# Side-chain requirements for a minibinder against a DUF768 protein

A binder at this site has to cover nonpolar side chains while accommodating the charged and polar groups around them. The target, a DUF768 domain-containing protein from Hyphomicrobiales, presents a mostly helical surface where isoleucine, alanine and phenylalanine lie among acidic and basic residues.

Target sequence: MLTQTAVTIPFPQTRRIGKIRDVASKMIAKPTDRAAASYRDQVNEAMIRQMTRAGIDETTQDEQLSAFWSAVQAEIIRIFHRGDSPGGHAA

The starting design is a 74-residue minibinder that meets this surface with its first two helices and the loop after them.

Starting sequence: MSRESLRAAKRERSRRFIRLLEEMAEHALAHGTRAQLQRFLRLTKLILYRNAQDDPPVQAALRRVIRQVERKLA

None of these binders has been made or assayed; all structures and binding effects are computed. Each mutant is built on, and compared with, the running best, initially the starting design.

1. For the Arg50 to Lys mutant, predicted binding deteriorates sharply. In binder helix 2, Arg50 hydrogen-bonds to the backbone of target Met27, Lys30 and Thr32, touches Ala36 and forms a salt bridge with Asp33. The mutant has no reliable modelled placement. Lysine may bring a charge into this site with too few hydrogen bonds to compensate for the water it sheds.

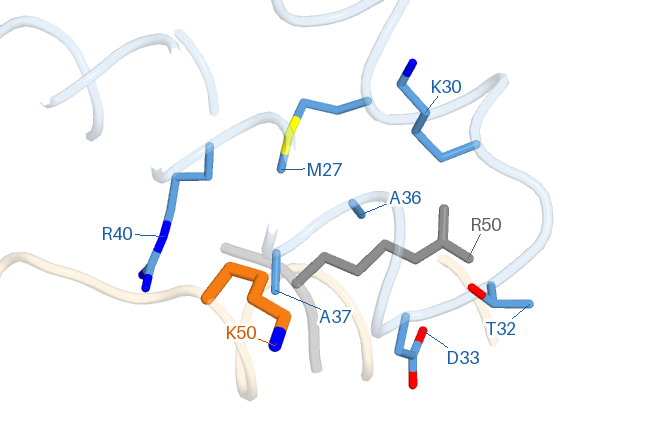
Arg50 to Lys, with the old side chain gray, the new one orange and target residues blue, including Met27, Lys30, Asp33 and Ala36. These views use one predicted model apiece and draw its polar contacts as dashes; a bond that most other predictions lack is treated as absent in the text.

2. One would expect the Leu43 to Lys mutant to bind far more weakly than the running best. Leu43, in binder helix 2, rests against target Phe80. The lysine's contacts are uncertain, but an ammonium group is plausibly a poor substitute for hydrocarbon in this contact.

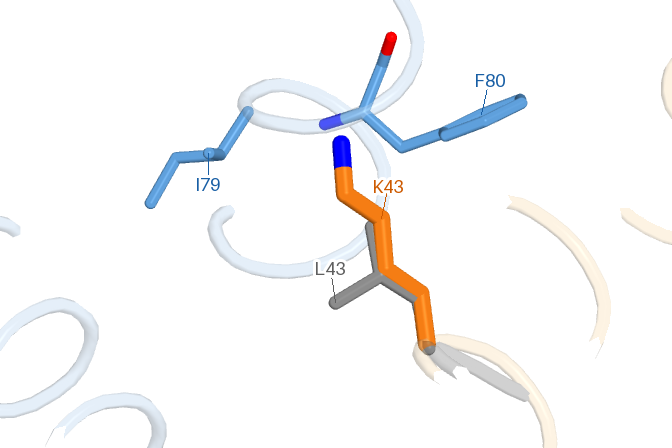
Leu43 to Lys, laid onto the earlier design's pose, with target Ile79 and Phe80.

3. The Arg7 to Glu mutant's computed affinity is much lower. Arg7, in binder helix 1, has no consistent target partner, and the mutant cannot be placed with confidence. The contacts do not explain the loss, although repulsion from nearby target Asp62 is conceivable.

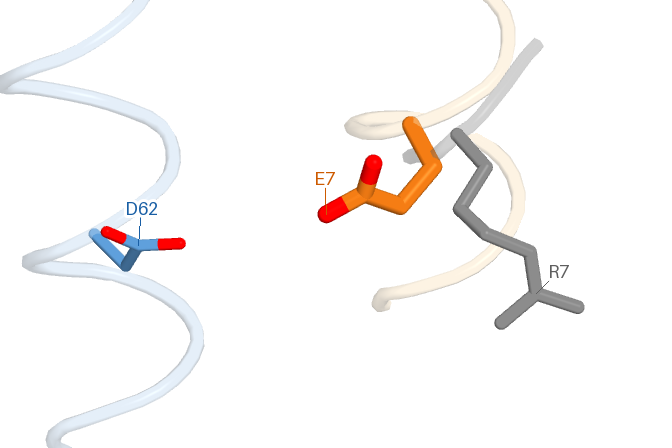
Arg7 to Glu, overlaid on the earlier pose, with target Asp62.

4. With Leu43 changed to Glu, modelled binding deteriorates greatly. No dependable arrangement replaces the binder leucine's contact with target Phe80. Since both charges fare badly here, the likely requirement is a nonpolar side chain.

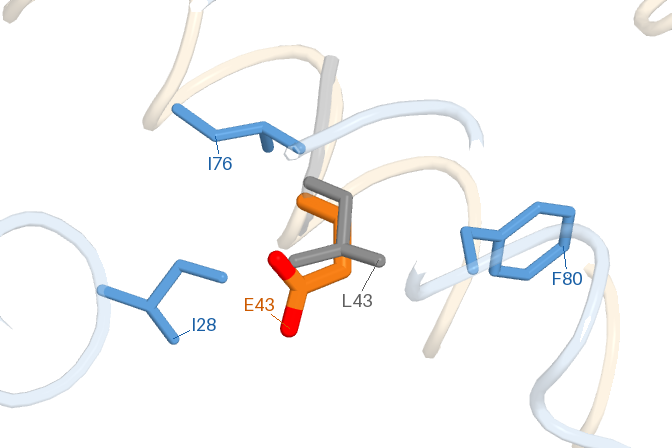
Leu43 to Glu, overlaid on the earlier pose, with target Ile28, Ile76 and Phe80.

5. The Ile47 to Tyr mutant is expected to bind much more weakly. Ile47, in binder helix 2, nestles against target Gln73, Ile76 and Ile77. The mutant's binding geometry is unresolved; a long, rigid phenol may not fit a space that suits a compact aliphatic group.

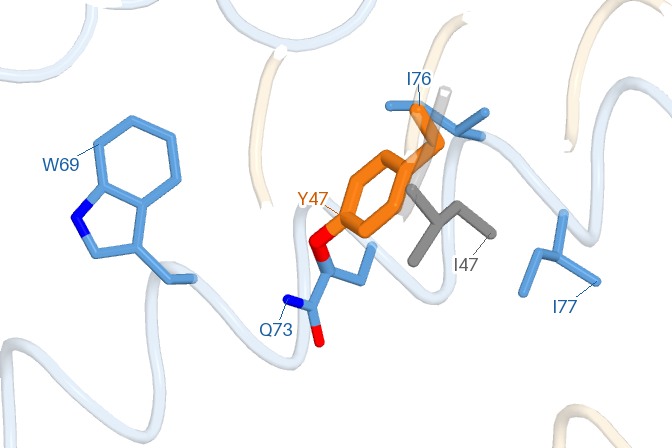
Ile47 to Tyr, with target Trp69, Gln73, Ile76 and Ile77.

6. The Phe17 to Tyr mutant's predicted affinity is far lower. Phe17, in binder helix 1, lies against target Gln73 and Ile77, whereas the mutant yields no trustworthy complex. Tyrosine adds only a hydroxyl, which might crowd the interface or be buried without a hydrogen-bond partner.

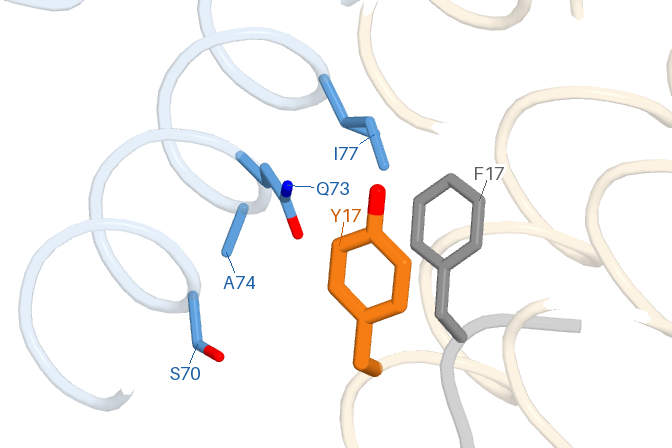
Phe17 to Tyr, with target Ser70, Gln73, Ala74 and Ile77.

7. For the Arg42 to Ile mutant, computed binding deteriorates severely. Arg42, in binder helix 2, makes no persistent target contact in the running best, and the mutant's placement is uncertain. The contacts leave this result unexplained.

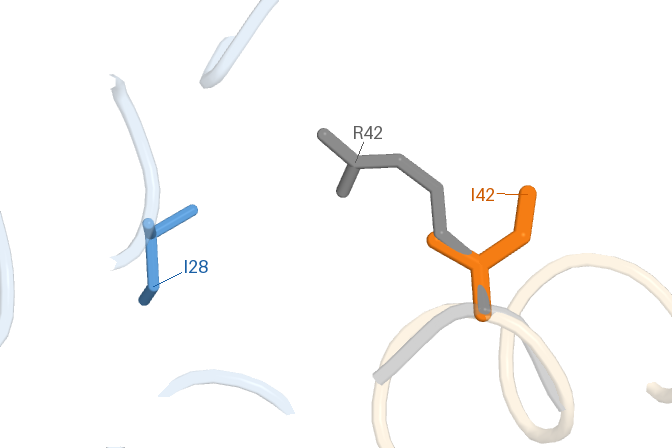
Arg42 to Ile, superimposed on the earlier pose, with target Ile28.

8. One would expect the Arg13 to Met mutant to bind far more weakly. From binder helix 1, Arg13 forms a salt bridge with target Glu63, hydrogen-bonds to Ser66 and lies along Ala67 and Ser70. No clear binding mode emerges with methionine, probably because it keeps much of the reach but loses the charge and hydrogen-bond donors.

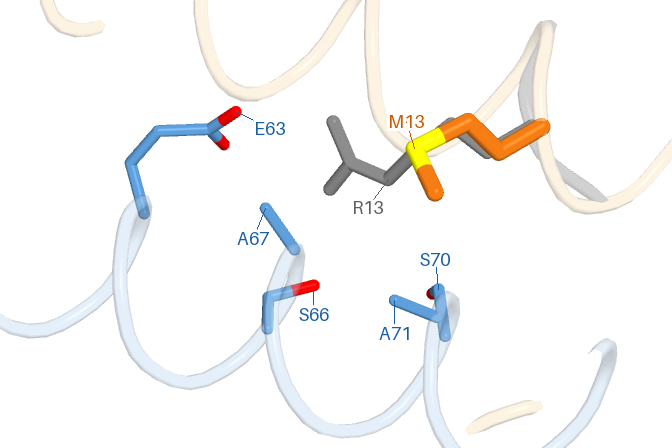
Arg13 to Met, superimposed on the earlier pose, with target Glu63, Ser66, Ala67 and Ser70.

9. The Arg3 to Ile mutant's modelled affinity is much lower. Arg3, near the start of binder helix 1, has no lasting contact with the target, and the mutant has no well-defined position on it. No specific interaction accounts for the drop.

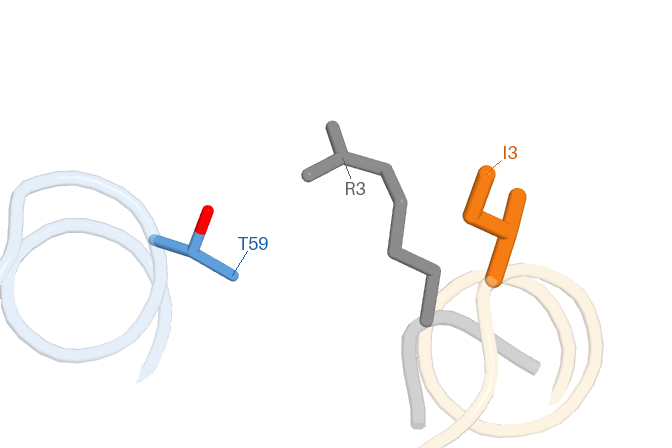
Arg3 to Ile, with target Thr59.

10. With Arg13 changed to Leu, predicted binding deteriorates steeply. Leucine cannot reproduce the binder arginine's bonds to target Glu63 and Ser66, and its own contacts are unresolved. Together with the methionine result, this suggests that hydrophobic bulk alone is insufficient here.

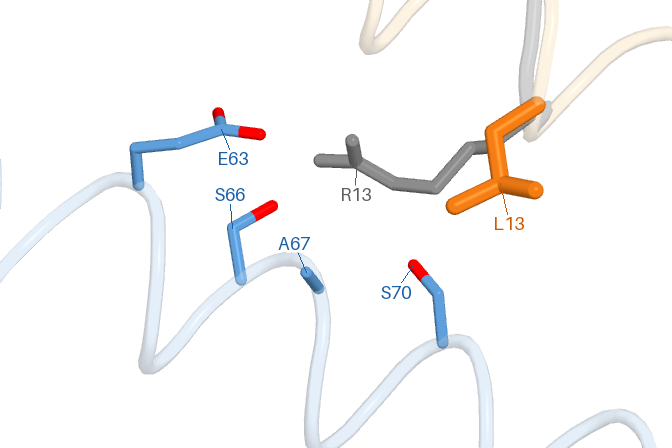
Arg13 to Leu, laid onto the earlier pose, with target Glu63, Ser66, Ala67 and Ser70.

11. The Ala52 to Glu mutant is expected to bind more weakly. Ala52, in the binder loop after helix 2, only grazes target Gln73. Glutamate brings its carboxylate close to target Asp41, so repulsion between like charges is a reasonable explanation.

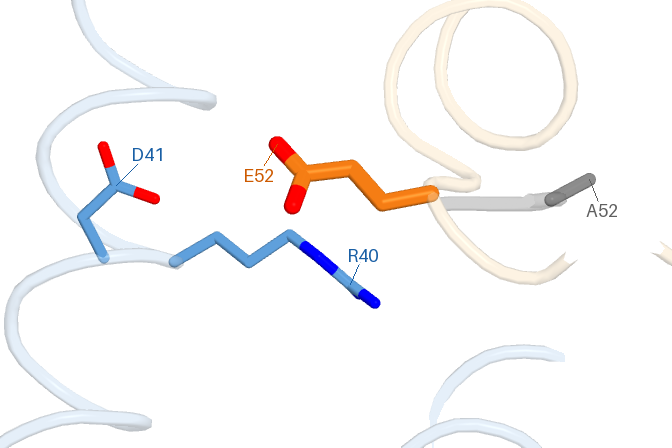
Ala52 to Glu, with the old binder laid onto the new pose beside target Arg40 and Asp41.

12. The Arg39 to Lys mutant's computed affinity is far lower. Arg39, in binder helix 2, leans on target Phe80; with lysine, the complex is poorly defined. Because the charge is preserved, arginine's flat guanidinium group or longer reach may be what suits the aromatic ring.

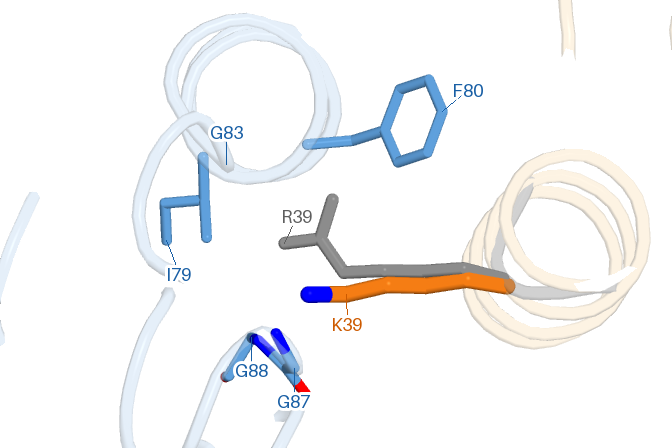
Arg39 to Lys, overlaid on the earlier pose, with target Ile79, Phe80 and Gly83.

13. For the Leu20 to Ile mutant, modelled binding deteriorates. Leu20, in binder helix 1, touches target Ile77, while the mutant cannot be positioned reliably. The side chains are isomers, so branching nearer the backbone may spoil the fit or suit the helix less well. The starting design remains the running best.

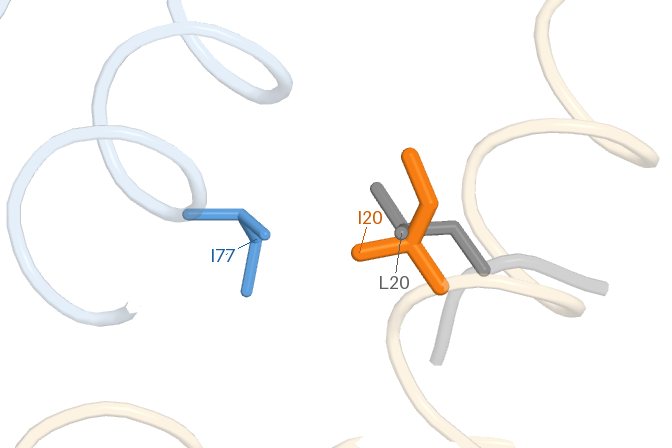
Leu20 to Ile, with target Ile77.

14. One would expect the Arg50 to Val mutant to bind far more tightly. Binder position 50 gives up its salt bridge to target Asp33 and its hydrogen bonds to the Met27, Lys30 and Thr32 backbone. Valine instead sits against target Met27, Ala36 and Ala37, and its backbone hydrogen-bonds to Arg40. This patch seems to prefer a compact nonpolar group to either arginine or lysine, perhaps because there is no charge to strip of water. The change is carried forward.

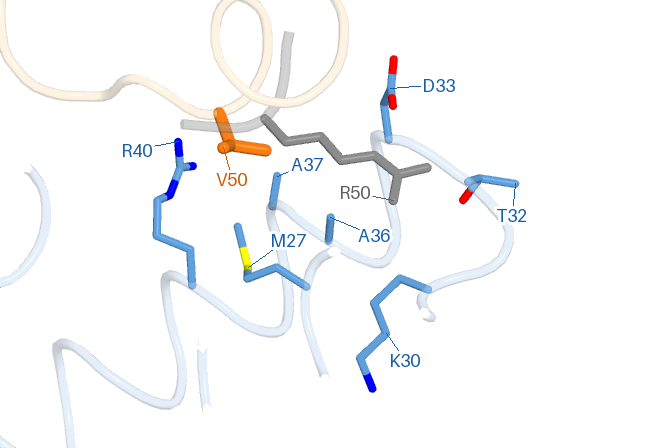
Arg50 to Val, with target Met27, Asp33, Ala36, Ala37 and Arg40.

15. The Met24 to Val mutant's predicted affinity is higher than that of the new running best. Met24, in binder helix 1, contacts target Ile77 and His81; valine keeps both and adds Phe80. Elsewhere, binder His27 now meets target His81, and binder Arg42 hydrogen-bonds to the backbone of target Lys30. The shorter side chain may let the surfaces settle closer together. This change is also kept.

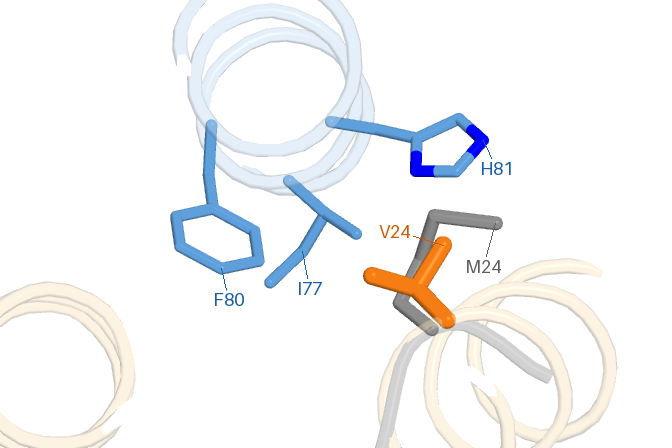
Met24 to Val, with target Ile77, Phe80 and His81.

16. For the Phe17 to Met mutant, computed binding persists about unchanged. Binder Phe17 now touches target Gln73, Ala74 and Ile77. Methionine retains the first two and loses Ile77, while binder Ala52 gains a contact with target Arg40. Set beside the tyrosine result, this suggests that nonpolar character and fit matter more than aromaticity. The running best keeps Phe17.

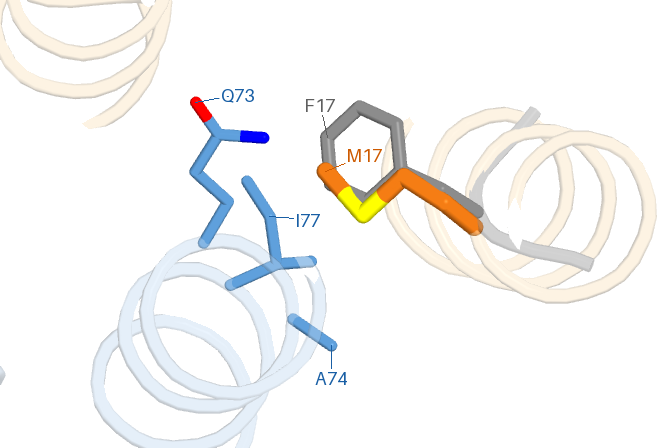
Phe17 to Met, with target Gln73, Ala74 and Ile77.

17. The Leu6 to Tyr mutant is expected to bind about as tightly as the running best. Either side chain, in binder helix 1, rests against target Glu63, so the ring appears to add little. Binder Gln36 loses its hydrogen bond to the backbone of target Asp84, with no evident net cost. The change is not kept.

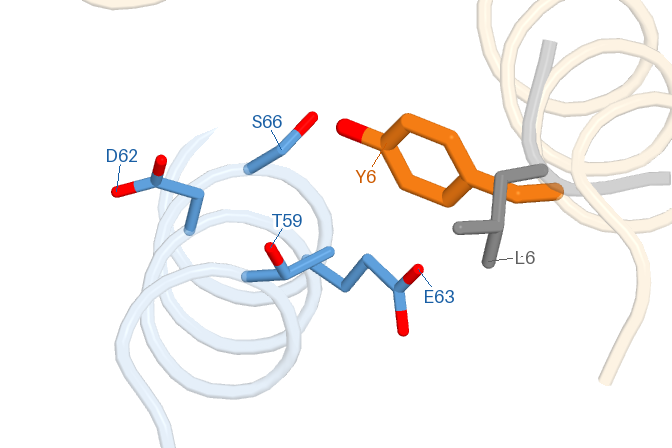
Leu6 to Tyr, with target Thr59, Asp62, Glu63 and Ser66.

The best design overall is mutant 15, which combines Arg50 to Val with Met24 to Val. Its interface is modelled with confidence, and it is predicted to bind far better than the starting design.

Final sequence: MSRESLRAAKRERSRRFIRLLEEVAEHALAHGTRAQLQRFLRLTKLILYVNAQDDPPVQAALRRVIRQVERKLA

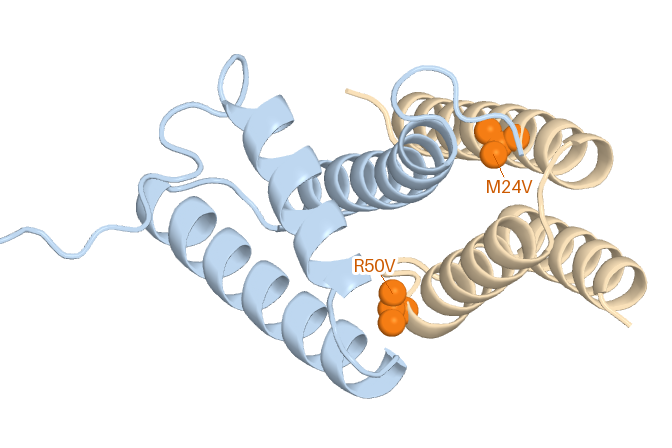
The whole final complex, with the target pale blue, the binder pale orange and the side chains that differ from the start as orange spheres.

The predictions favor a closely fitted nonpolar interface. Valine is the preferred residue of those tried at binder position 50, against target Met27, Ala36 and Ala37, and at position 24, against target Ile77, Phe80 and His81. Binder Phe17, Leu20, Leu43 and Ile47 cover the target surface from Gln73 to Phe80, with methionine tolerated at 17. Arginine is favored at binder position 13, for target Glu63 and Ser66, and at 39, beside target Phe80. Binder position 6 accepts leucine or tyrosine.

On the binder, the predictions disfavor charge at 43, long basic side chains at 50, tyrosine at 17 or 47, isoleucine at 20, nonpolar replacements at 13, lysine at 39, and an acid at 52 near target Asp41. They also favor retaining binder Arg3, Arg7 and Arg42, although the contacts do not explain why replacing them costs so much.